Side-chain swaps in a minibinder against a gamma-glutamylcyclotransferase family protein

Our target, from Desulfolutivibrio sulfodismutans, possibly one domain of the full protein: MTGDGEAPTLIFVYGTLRRGFCNHHLVRRAGFLGRGETVERLVMHVAGQIPFVHAAEAAYPIVGEVYAVDAATLAALDRLEDHPHWYVRTLATIRMEDGRDLAAQIYLCRRPEGRRAPGGDYAGLPGIL

Our starting design, a minibinder of 63 residues: MKKRISKEQALKIAEFLALFLESDSDEVQLQIRFLNENGELEDRPAFYAIRKKGDGYEIEEIA

Modelled complex:
Amino acid sequence: MTGDGEAPTLIFVYGTLRRGFCNHHLVRRAGFLGRGETVERLVMHVAGQIPFVHAAEAAYPIVGEVYAVDAATLAALDRLEDHPHWYVRTLATIRMEDGRDLAAQIYLCRRPEGRRAPGGDYAGLPGIL
Amino acid sequence: MKKRISKEQALKIAEFLALFLESDSDEVQLQIRFLNENGELEDRPAFYAIRKKGDGYEIEEIA
């Protein structure tokens, strides 16, 4: 048993991977580090239940959760998000609720689709259950 | 209507379906890139939800 050769990757999730949403089971066994929001202002669009966060507009912070994932989980998330084709995993600074700033990876869509959200918290958007 | 998938996409579907069925979740959402008429992967994926419904499951394209 050795974790010496590979540190876990911090992943910031803002949509279906968050607690209480459909894909959360994919990170259930990962280390939960807490809630936070991006320091960088980004924009969220929603098509159906699918969030698309994009850097084309600096609108608001994006709200979400940070998980420490191992390599196998990271590879599965990259397959889920079709990285790097559809979502591109990008490093961002996350202001955690406890005051820490963490560097974590976020999946950003190359182009927005759907309606523009008025804010960056997927859980509070109309039509999201 | 017929849709074509590559072996790679079929394996991806199988992976995420298996993870979903092993979990206690009621739904999974995943992306599928279909093959176009020329046998090439389409640029935009279709998004699907698979949800528990009664004794079975529903499959819906959601985006």
């Amino acid at each position: 048993m050795t974790g010496d050769g590979e540190a876990p990757t911090l992943i910031f999730v803002y949509g279906t991977l968050r607690r209480g949403f459909c894909n959360h089971h994919l990170v259930r066994r990962a280390g939960f580090l807490g809630r936070g929001e991006t320091v960088e202002r980004l924009v969220m669009h929603v098509a159906g239940q699918i969030p698309f966060v994009h850097a084309a507009e600096a609108a608001y912070p994006i709200v979400g959760e940070v998980y420490a994932v191992d390599a196998a989980t990271l590879a599965a998330l990259d397959r889920l998000e079709d990285h790097p084709h559809w979502y591109v995993r990008t490093l961002a600074t996350i202001r955690m609720e406890d005051g820490r700033d963490l560097a974590a990876q976020i999946y950003l869509c190359r182009r927005p689709e759907g309606r523009r959200a008025p804010g960056g918290d997927y859980a509070g958007l109309p039509g999201i259950l | 209507m017929k849709k074509r998938i590559s072996k790679e996409q079929a394996l991806k579907i199988a992976e995420f379906l298996a993870l979903f069925l092993e979990s206690d979740s009621d739904e999974v959402q995943l992306q599928i890139r279909f093959l176009n008429e020329n046998g090439e992967l389409e640029d935009r994926p279709a998004f699907y939800a698979i949800r528990k419904k009664g004794d079975g499951y529903e499959i819906e394209e959601i985006a």

Let's begin with the site. The binder's first helix lay against the target's Leu26, Arg79 and Leu80, and its first strand ran past the target's Cys22, Asn23 and His25. A binder loop reached the target's His85 and Trp86, with Arg111 and Glu113 nearby. The binder's later strands met a nonpolar patch formed by the target's Ala47, Ile50 and Phe52.

Every structure and every effect on binding here was a computer prediction, and none was measured. At each step, a script made a swap in the best design so far, which I'll call the parent. Swaps always refer to binder residues.

Step 1. For p.Phe47Ile, the prediction was a large loss of affinity. In the parent, this ring on the binder's second strand rested against the target's Ile50, Phe52 and Trp86. With isoleucine, the binder could not be placed reliably, so there were no new contacts to inspect. Isoleucine is also hydrophobic, but I'd infer that it lacked the reach and flat face to span that aromatic patch.

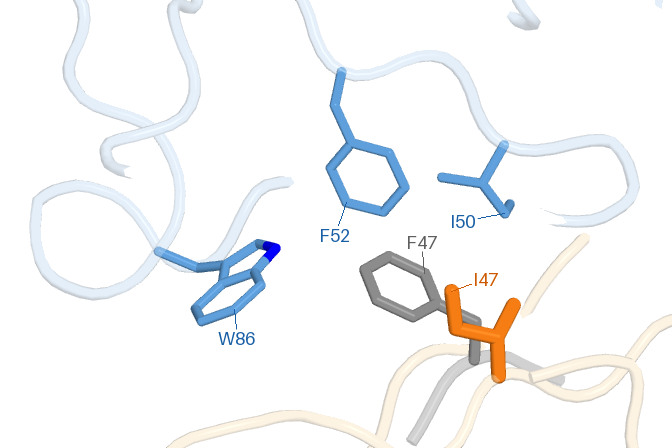
The p.Phe47Ile swap overlaid on the parent's pose, with the old side chain gray, the new one orange, and target residues Ile50, Phe52 and Trp86 blue. Dashes in these pictures mark polar contacts in a single prediction; the text counts only contacts that most of the models share.

Step 2. Now, when it came to p.Arg44Ser, predicted binding got much worse. The binder's Arg44, in a loop, had lain against the target's Trp86 and formed a salt bridge with its Glu113. The serine variant had no dependable binding geometry. Arginine offers a long chain for covering a ring and a positive tip for an acid, and serine presumably supplied neither.

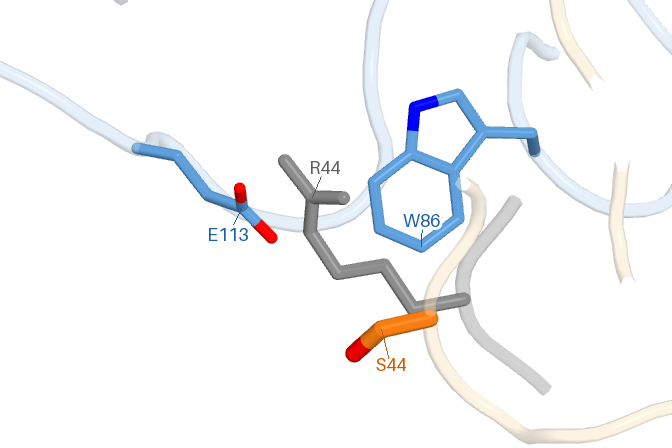
The p.Arg44Ser swap overlaid on the parent's pose, with target residues Trp86 and Glu113.

Step 3. The p.Arg44Tyr swap yielded a binder expected to grip the target far less firmly than the parent. Again, the complex was too uncertain to interpret. Tyrosine could in principle lie against the target's Trp86, but it has no positive charge for Glu113. Taken with serine, this suggested that bulk alone could not replace arginine.

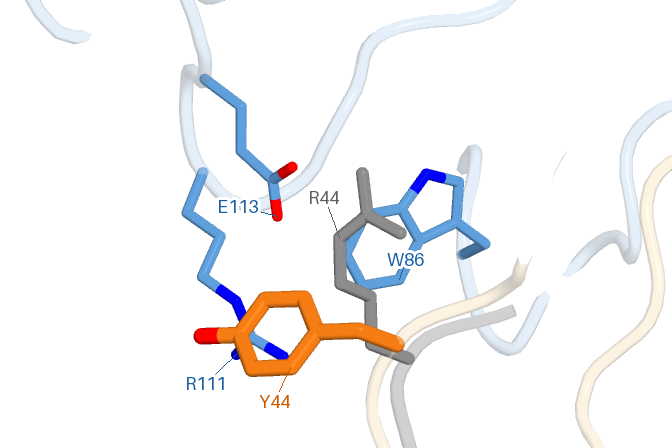
The p.Arg44Tyr swap overlaid on the parent's pose, with target residues Trp86, Arg111 and Glu113.

Step 4. By prediction, p.Gln29Met left the binder holding the target more tightly. On the first strand, glutamine had touched the target's Cys22 and made a backbone hydrogen bond to Asn23. Methionine kept both and also reached the target's Gln49 and Ile50, while the binder's Arg51 gained a hydrogen bond to Gln49. A similarly flexible but less polar chain seemed to suit this spot. This variant became the parent.

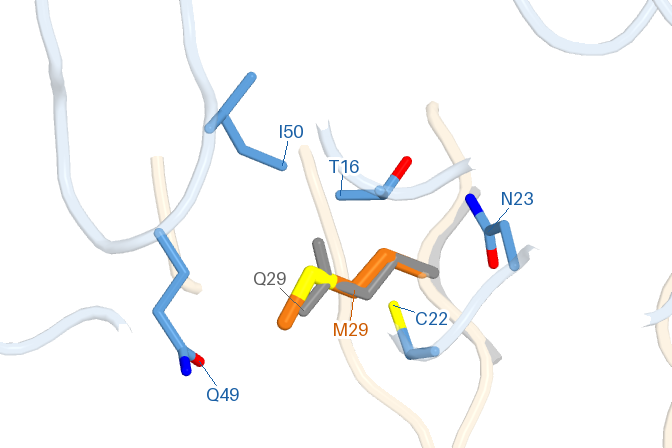
The p.Gln29Met swap among target residues Thr16, Cys22, Asn23, Gln49 and Ile50.

Step 5. Next came p.Met29Phe, and its computed consequence for complex formation was a large loss. Phenylalanine kept the methionine's contacts, including the backbone bond to the target's Asn23, and added the target's Thr16. So the contacts did not explain the result. Perhaps a rigid ring fitted poorly where a flexible chain could adapt.

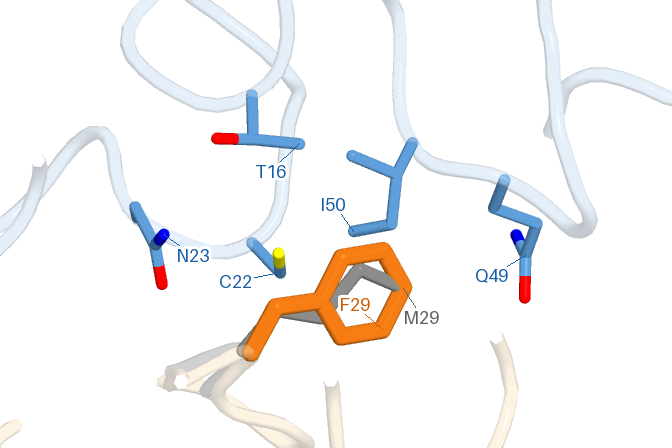
The p.Met29Phe swap among target residues Thr16, Cys22, Asn23, Gln49 and Ile50.

Step 6. In the p.Phe16Glu variant, the binder's modelled hold was much weaker. From the first helix, the binder's Phe16 had nestled against the target's Leu26, Arg79 and Leu80. Glutamate gave no trustworthy arrangement of the complex. A nearby arginine might seem to welcome an acid, but burying a charge against leucines is costly, and that probably dominated.

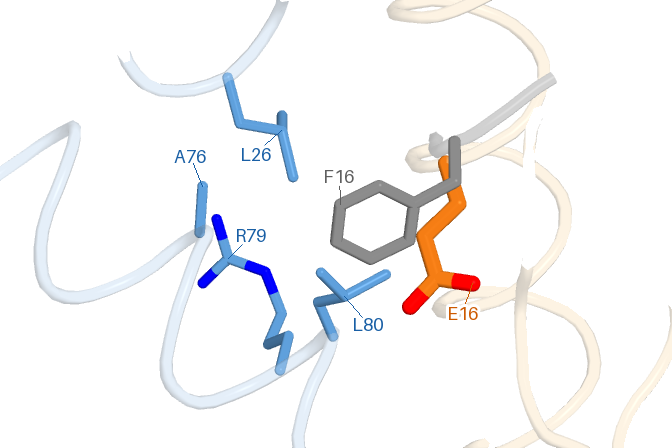
The p.Phe16Glu swap with target residues Leu26, Ala76, Arg79 and Leu80.

Step 7. The computed verdict on p.Met29Thr was strongly affinity-reducing. Methionine had stretched from the target's Cys22 to its Gln49 and Ile50, whereas with threonine the binder's placement became uncertain. Threonine generally sits well in strands, but it is short and branches close to the backbone, so it probably could not fill the same space.

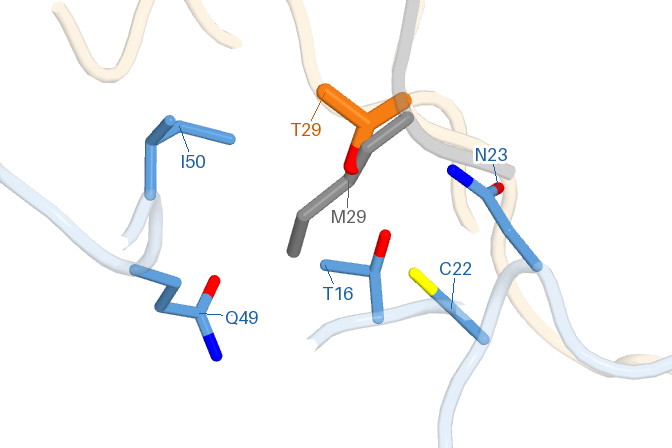
The p.Met29Thr swap overlaid on the parent's pose, with target residues Thr16, Cys22, Asn23, Gln49 and Ile50.

Step 8. When it came to p.Lys12Asp, predicted binding fell sharply. This lysine on the first helix had leaned on the target's Arg79 and hydrogen-bonded to its backbone. No reliable complex emerged with aspartate. A backbone carbonyl needs a hydrogen-bond donor, and the short, negative aspartate likely failed to provide either the donor or the reach.

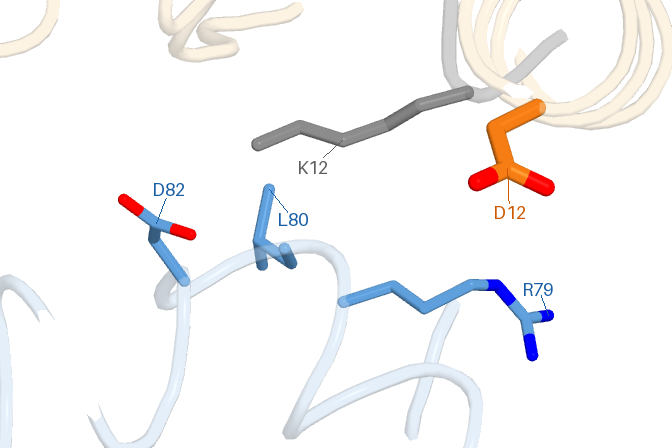
The p.Lys12Asp swap with target residues Arg79, Leu80 and Asp82.

Step 9. With p.Phe16Val, we got a binder predicted to grip far less firmly. Where the ring had covered the target's Leu26, Arg79 and Leu80, valine only grazed Leu80. The binder's Lys12 traded its bond to the Arg79 backbone for a salt bridge with the target's Asp82, and the binder's Glu15 settled against Arg79. Those adjustments apparently could not make up for the missing nonpolar bulk.

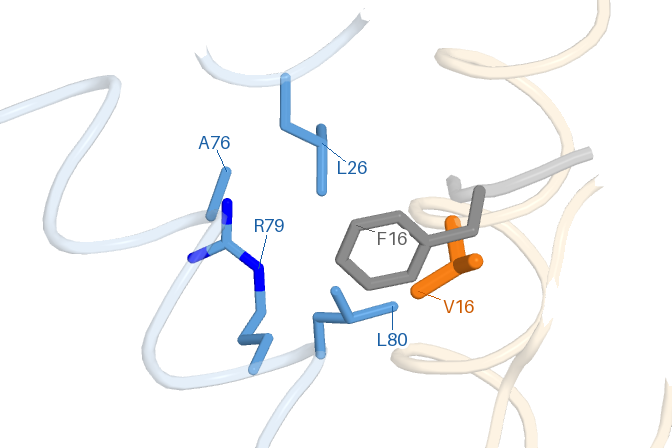
The p.Phe16Val swap with target residues Leu26, Ala76, Arg79 and Leu80.

Step 10. The p.Ile62Leu swap was expected to leave the binder attached less tightly. At this position on the third strand, both side chains touched the target's Ile50, so the direct contact explained little. Elsewhere, the binder's Phe47 lost a contact with the target's Tyr87. Isoleucine favors strands more than leucine does, and may have supported the local structure better.

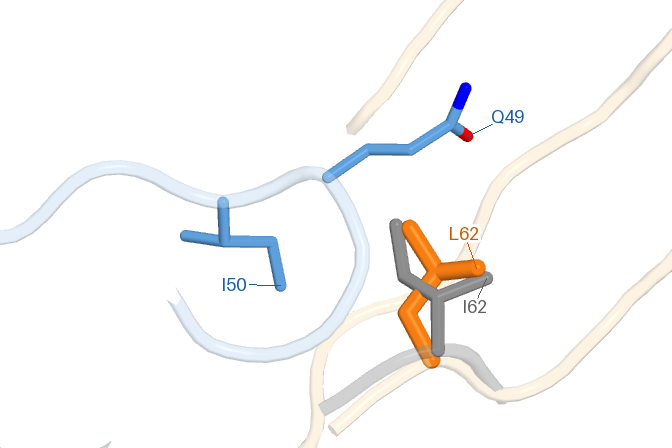
The p.Ile62Leu swap beside target residues Gln49 and Ile50.

Step 11. For p.Glu15Asn, the modelled effect on complex formation was a loss. From the first helix, glutamate had formed a salt bridge with the target's Arg79. The shorter, neutral asparagine only brushed that arginine. The simplest reading was that the charge pair had contributed to the interface.

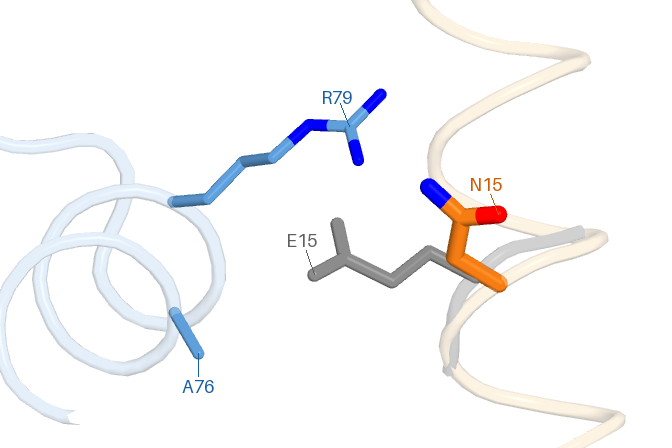
The p.Glu15Asn swap beside target residues Ala76 and Arg79.

Step 12. In the p.Phe16His variant, the predicted hold was far weaker. Histidine still met the target's Leu26, Arg79 and Leu80, and even added a hydrogen bond to the Ala76 backbone, although the binder's Lys12 lost its bond to the Arg79 backbone. A polar ring was apparently a poor partner for the leucines. Together with glutamate and valine, this suggested that position 16 needed both size and nonpolar character.

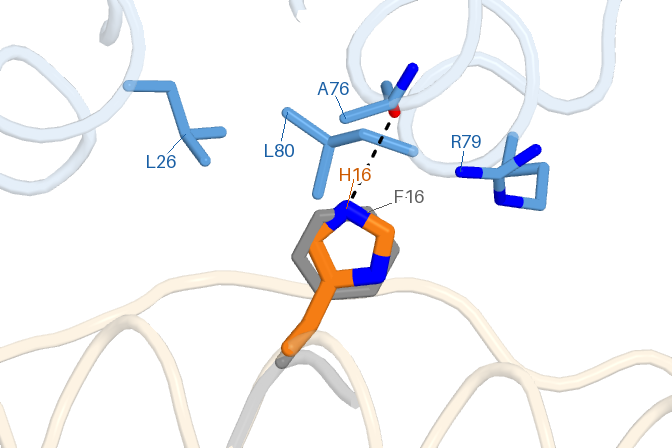
The p.Phe16His swap with target residues Leu26, Ala76, Arg79 and Leu80.

Step 13. The computed call on p.Ala63Leu was affinity-enhancing. At the end of the third strand, the parent's alanine had touched only the target's Ala47, while leucine extended to Ile50 and Phe52 as well. Meanwhile, the binder's Met29 lost the target's Ile50, its Phe47 lost Tyr87, and its Arg51 lost the bond to Gln49. Fuller coverage of the nonpolar patch seemed to outweigh those losses. The new parent carried Met29 and Leu63.

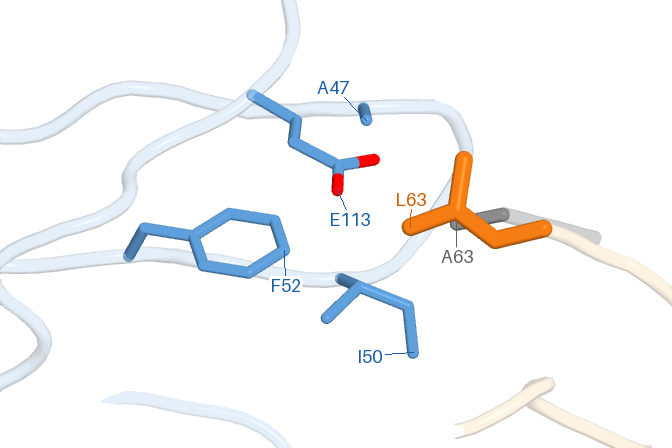
The p.Ala63Leu swap with target residues Ala47, Ile50, Phe52 and Glu113.

Step 14. Now, with p.Ser23Tyr, predicted binding got much worse. This small serine, in the loop after the binder's first helix, had sat against the target's His25. The tyrosine variant could not be positioned with any certainty. A large ring may have crowded the histidine or distorted the loop, though no contacts were available to check that.

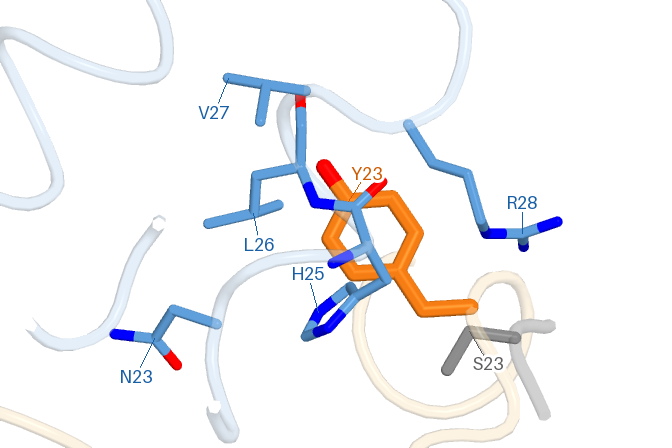
The p.Ser23Tyr swap overlaid on the parent's pose, with target residues Asn23, His25, Leu26, Val27 and Arg28.

Step 15. The p.Phe20Val swap produced a binder with a much looser computed grip. That helix phenylalanine had only skimmed the target's His25, and valine made no lasting contact. But the binder's Leu19 also lost the target's Leu26, and the binder's Asp43 lost a hydrogen bond to the target's His85. I'd infer that the ring mattered indirectly, perhaps by keeping the binder in shape.

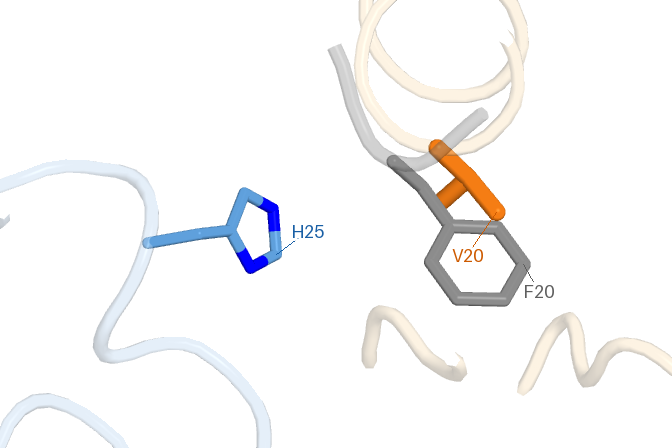
The p.Phe20Val swap near target residue His25.

Step 16. In the prediction, p.Asp43Leu left the binder less tightly bound. This loop aspartate had hydrogen-bonded to the target's His85 through both backbone and side chain, and formed a salt bridge with Arg111. Leucine instead rested against the target's Trp86 and Arg111, while the binder's Arg33 gained a salt bridge with the target's Asp82. A greasy side chain may have been ill suited to these largely polar surroundings.

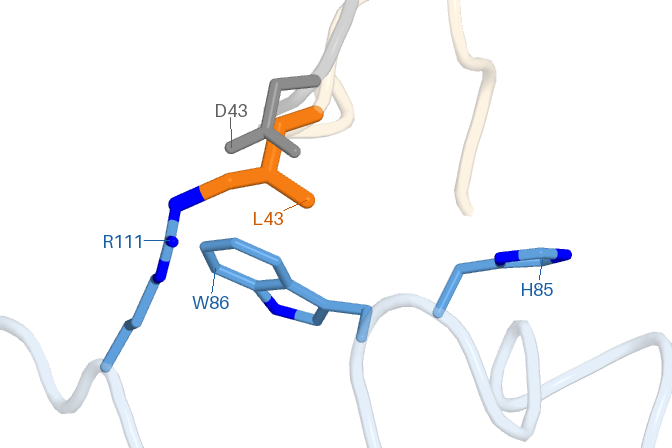
The p.Asp43Leu swap with target residues His85, Trp86 and Arg111.

Step 17. For p.Gln31Asn, the predicted consequence for complex formation was a gain. On the first strand, glutamine had hydrogen-bonded to the backbone of the target's Leu80 and Glu81. Asparagine kept only the Leu80 bond, and the binder's Lys12 newly touched Leu80. These contacts did not fully explain the gain, though a shorter amide may have allowed a closer fit. Asn31 joined Met29 and Leu63 in the parent.

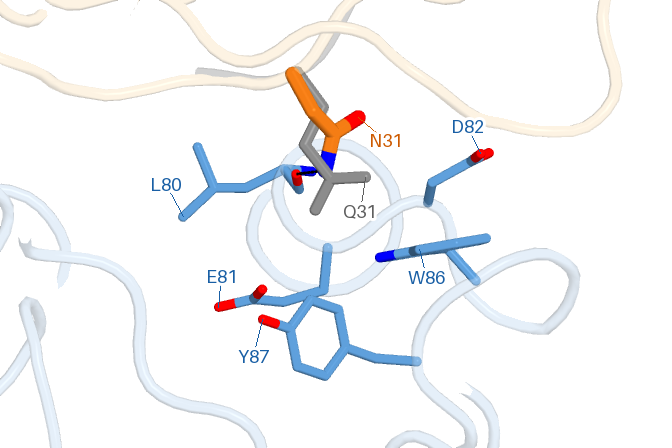
The p.Gln31Asn swap with target residues Leu80, Glu81, Asp82, Trp86 and Tyr87.

Step 18. In the p.Met29Glu variant, the expected hold was much weaker. The parent's methionine had touched the target's Cys22 and Gln49, with its backbone bonded to Asn23. Glutamate left the binding geometry unresolved. It is close in shape to the original glutamine, so the likely trouble was a negative charge in a spot that preferred a neutral chain.

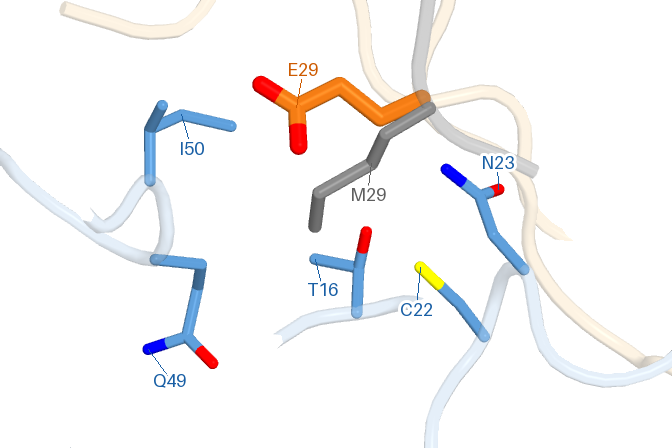
The p.Met29Glu swap overlaid on the parent's pose, with target residues Thr16, Cys22, Asn23, Gln49 and Ile50.

Step 19. The prediction for p.Asp43Gln was roughly affinity-neutral. Aspartate had made a backbone hydrogen bond to the target's His85 and a salt bridge with Arg111. Glutamine made only glancing contact with the target's Trp86 and Arg111, and the binder's Arg33 lost its hydrogen bond to His85. The contacts did not explain why this cost so little. Set beside leucine, albeit in a different parent, it suggested that polarity mattered more here than the salt bridge. The parent kept Asp43.

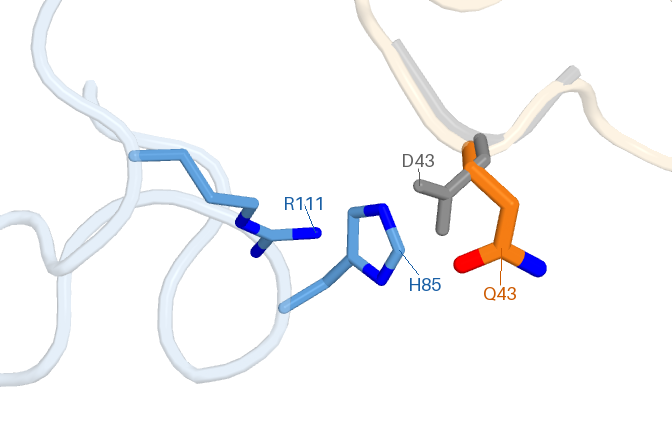
The p.Asp43Gln swap with target residues His85 and Arg111.

That brought us to the best design overall, carrying p.Gln29Met, p.Gln31Asn and p.Ala63Leu. Its interface was modelled with confidence, and its predicted binding was far better than that of the starting design.

Here is its sequence: MKKRISKEQALKIAEFLALFLESDSDEVMLNIRFLNENGELEDRPAFYAIRKKGDGYEIEEIL

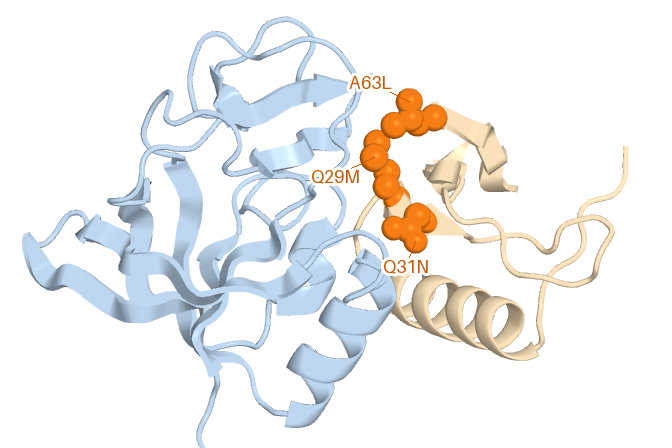
The whole final complex, with the target pale blue, the binder pale orange, and the side chains that differ from the start as orange spheres.

So what did this target want from a binder? The predictions favored well-fitted nonpolar side chains on its hydrophobic patches. The binder's Phe16 covered the target's Leu26 and Leu80, and the binder's Phe47 spanned Ile50, Phe52 and Trp86. Beside that ring, Ile62 and Leu63 extended the coverage of the target's strand surface. At binder position 29, facing the target's Cys22 and Gln49, they favored a flexible, unbranched, uncharged chain, with methionine the best of those tried.

Around these, they favored specific polar partners: the binder's Lys12 for the target's Arg79 backbone, Glu15 for the Arg79 side chain, Asn31 for the Leu80 backbone, and Arg44 for Glu113 and the Trp86 ring. Binder position 43 accepted either aspartate or glutamine. Near the target's His25, the binder did best keeping its small Ser23 and its bulky Phe20, even though that ring hardly met the target.

Finally, the predictions argued against shrinking the binder's phenylalanines, making position 16 polar, placing acids at 12 or 29, removing the charges at 15 or 44, adding a ring at 23 or 29, and putting leucine at 43 or 62. Extra contacts alone were no guarantee of better predicted binding; the favored side chains matched their part of the target in size, shape and polarity.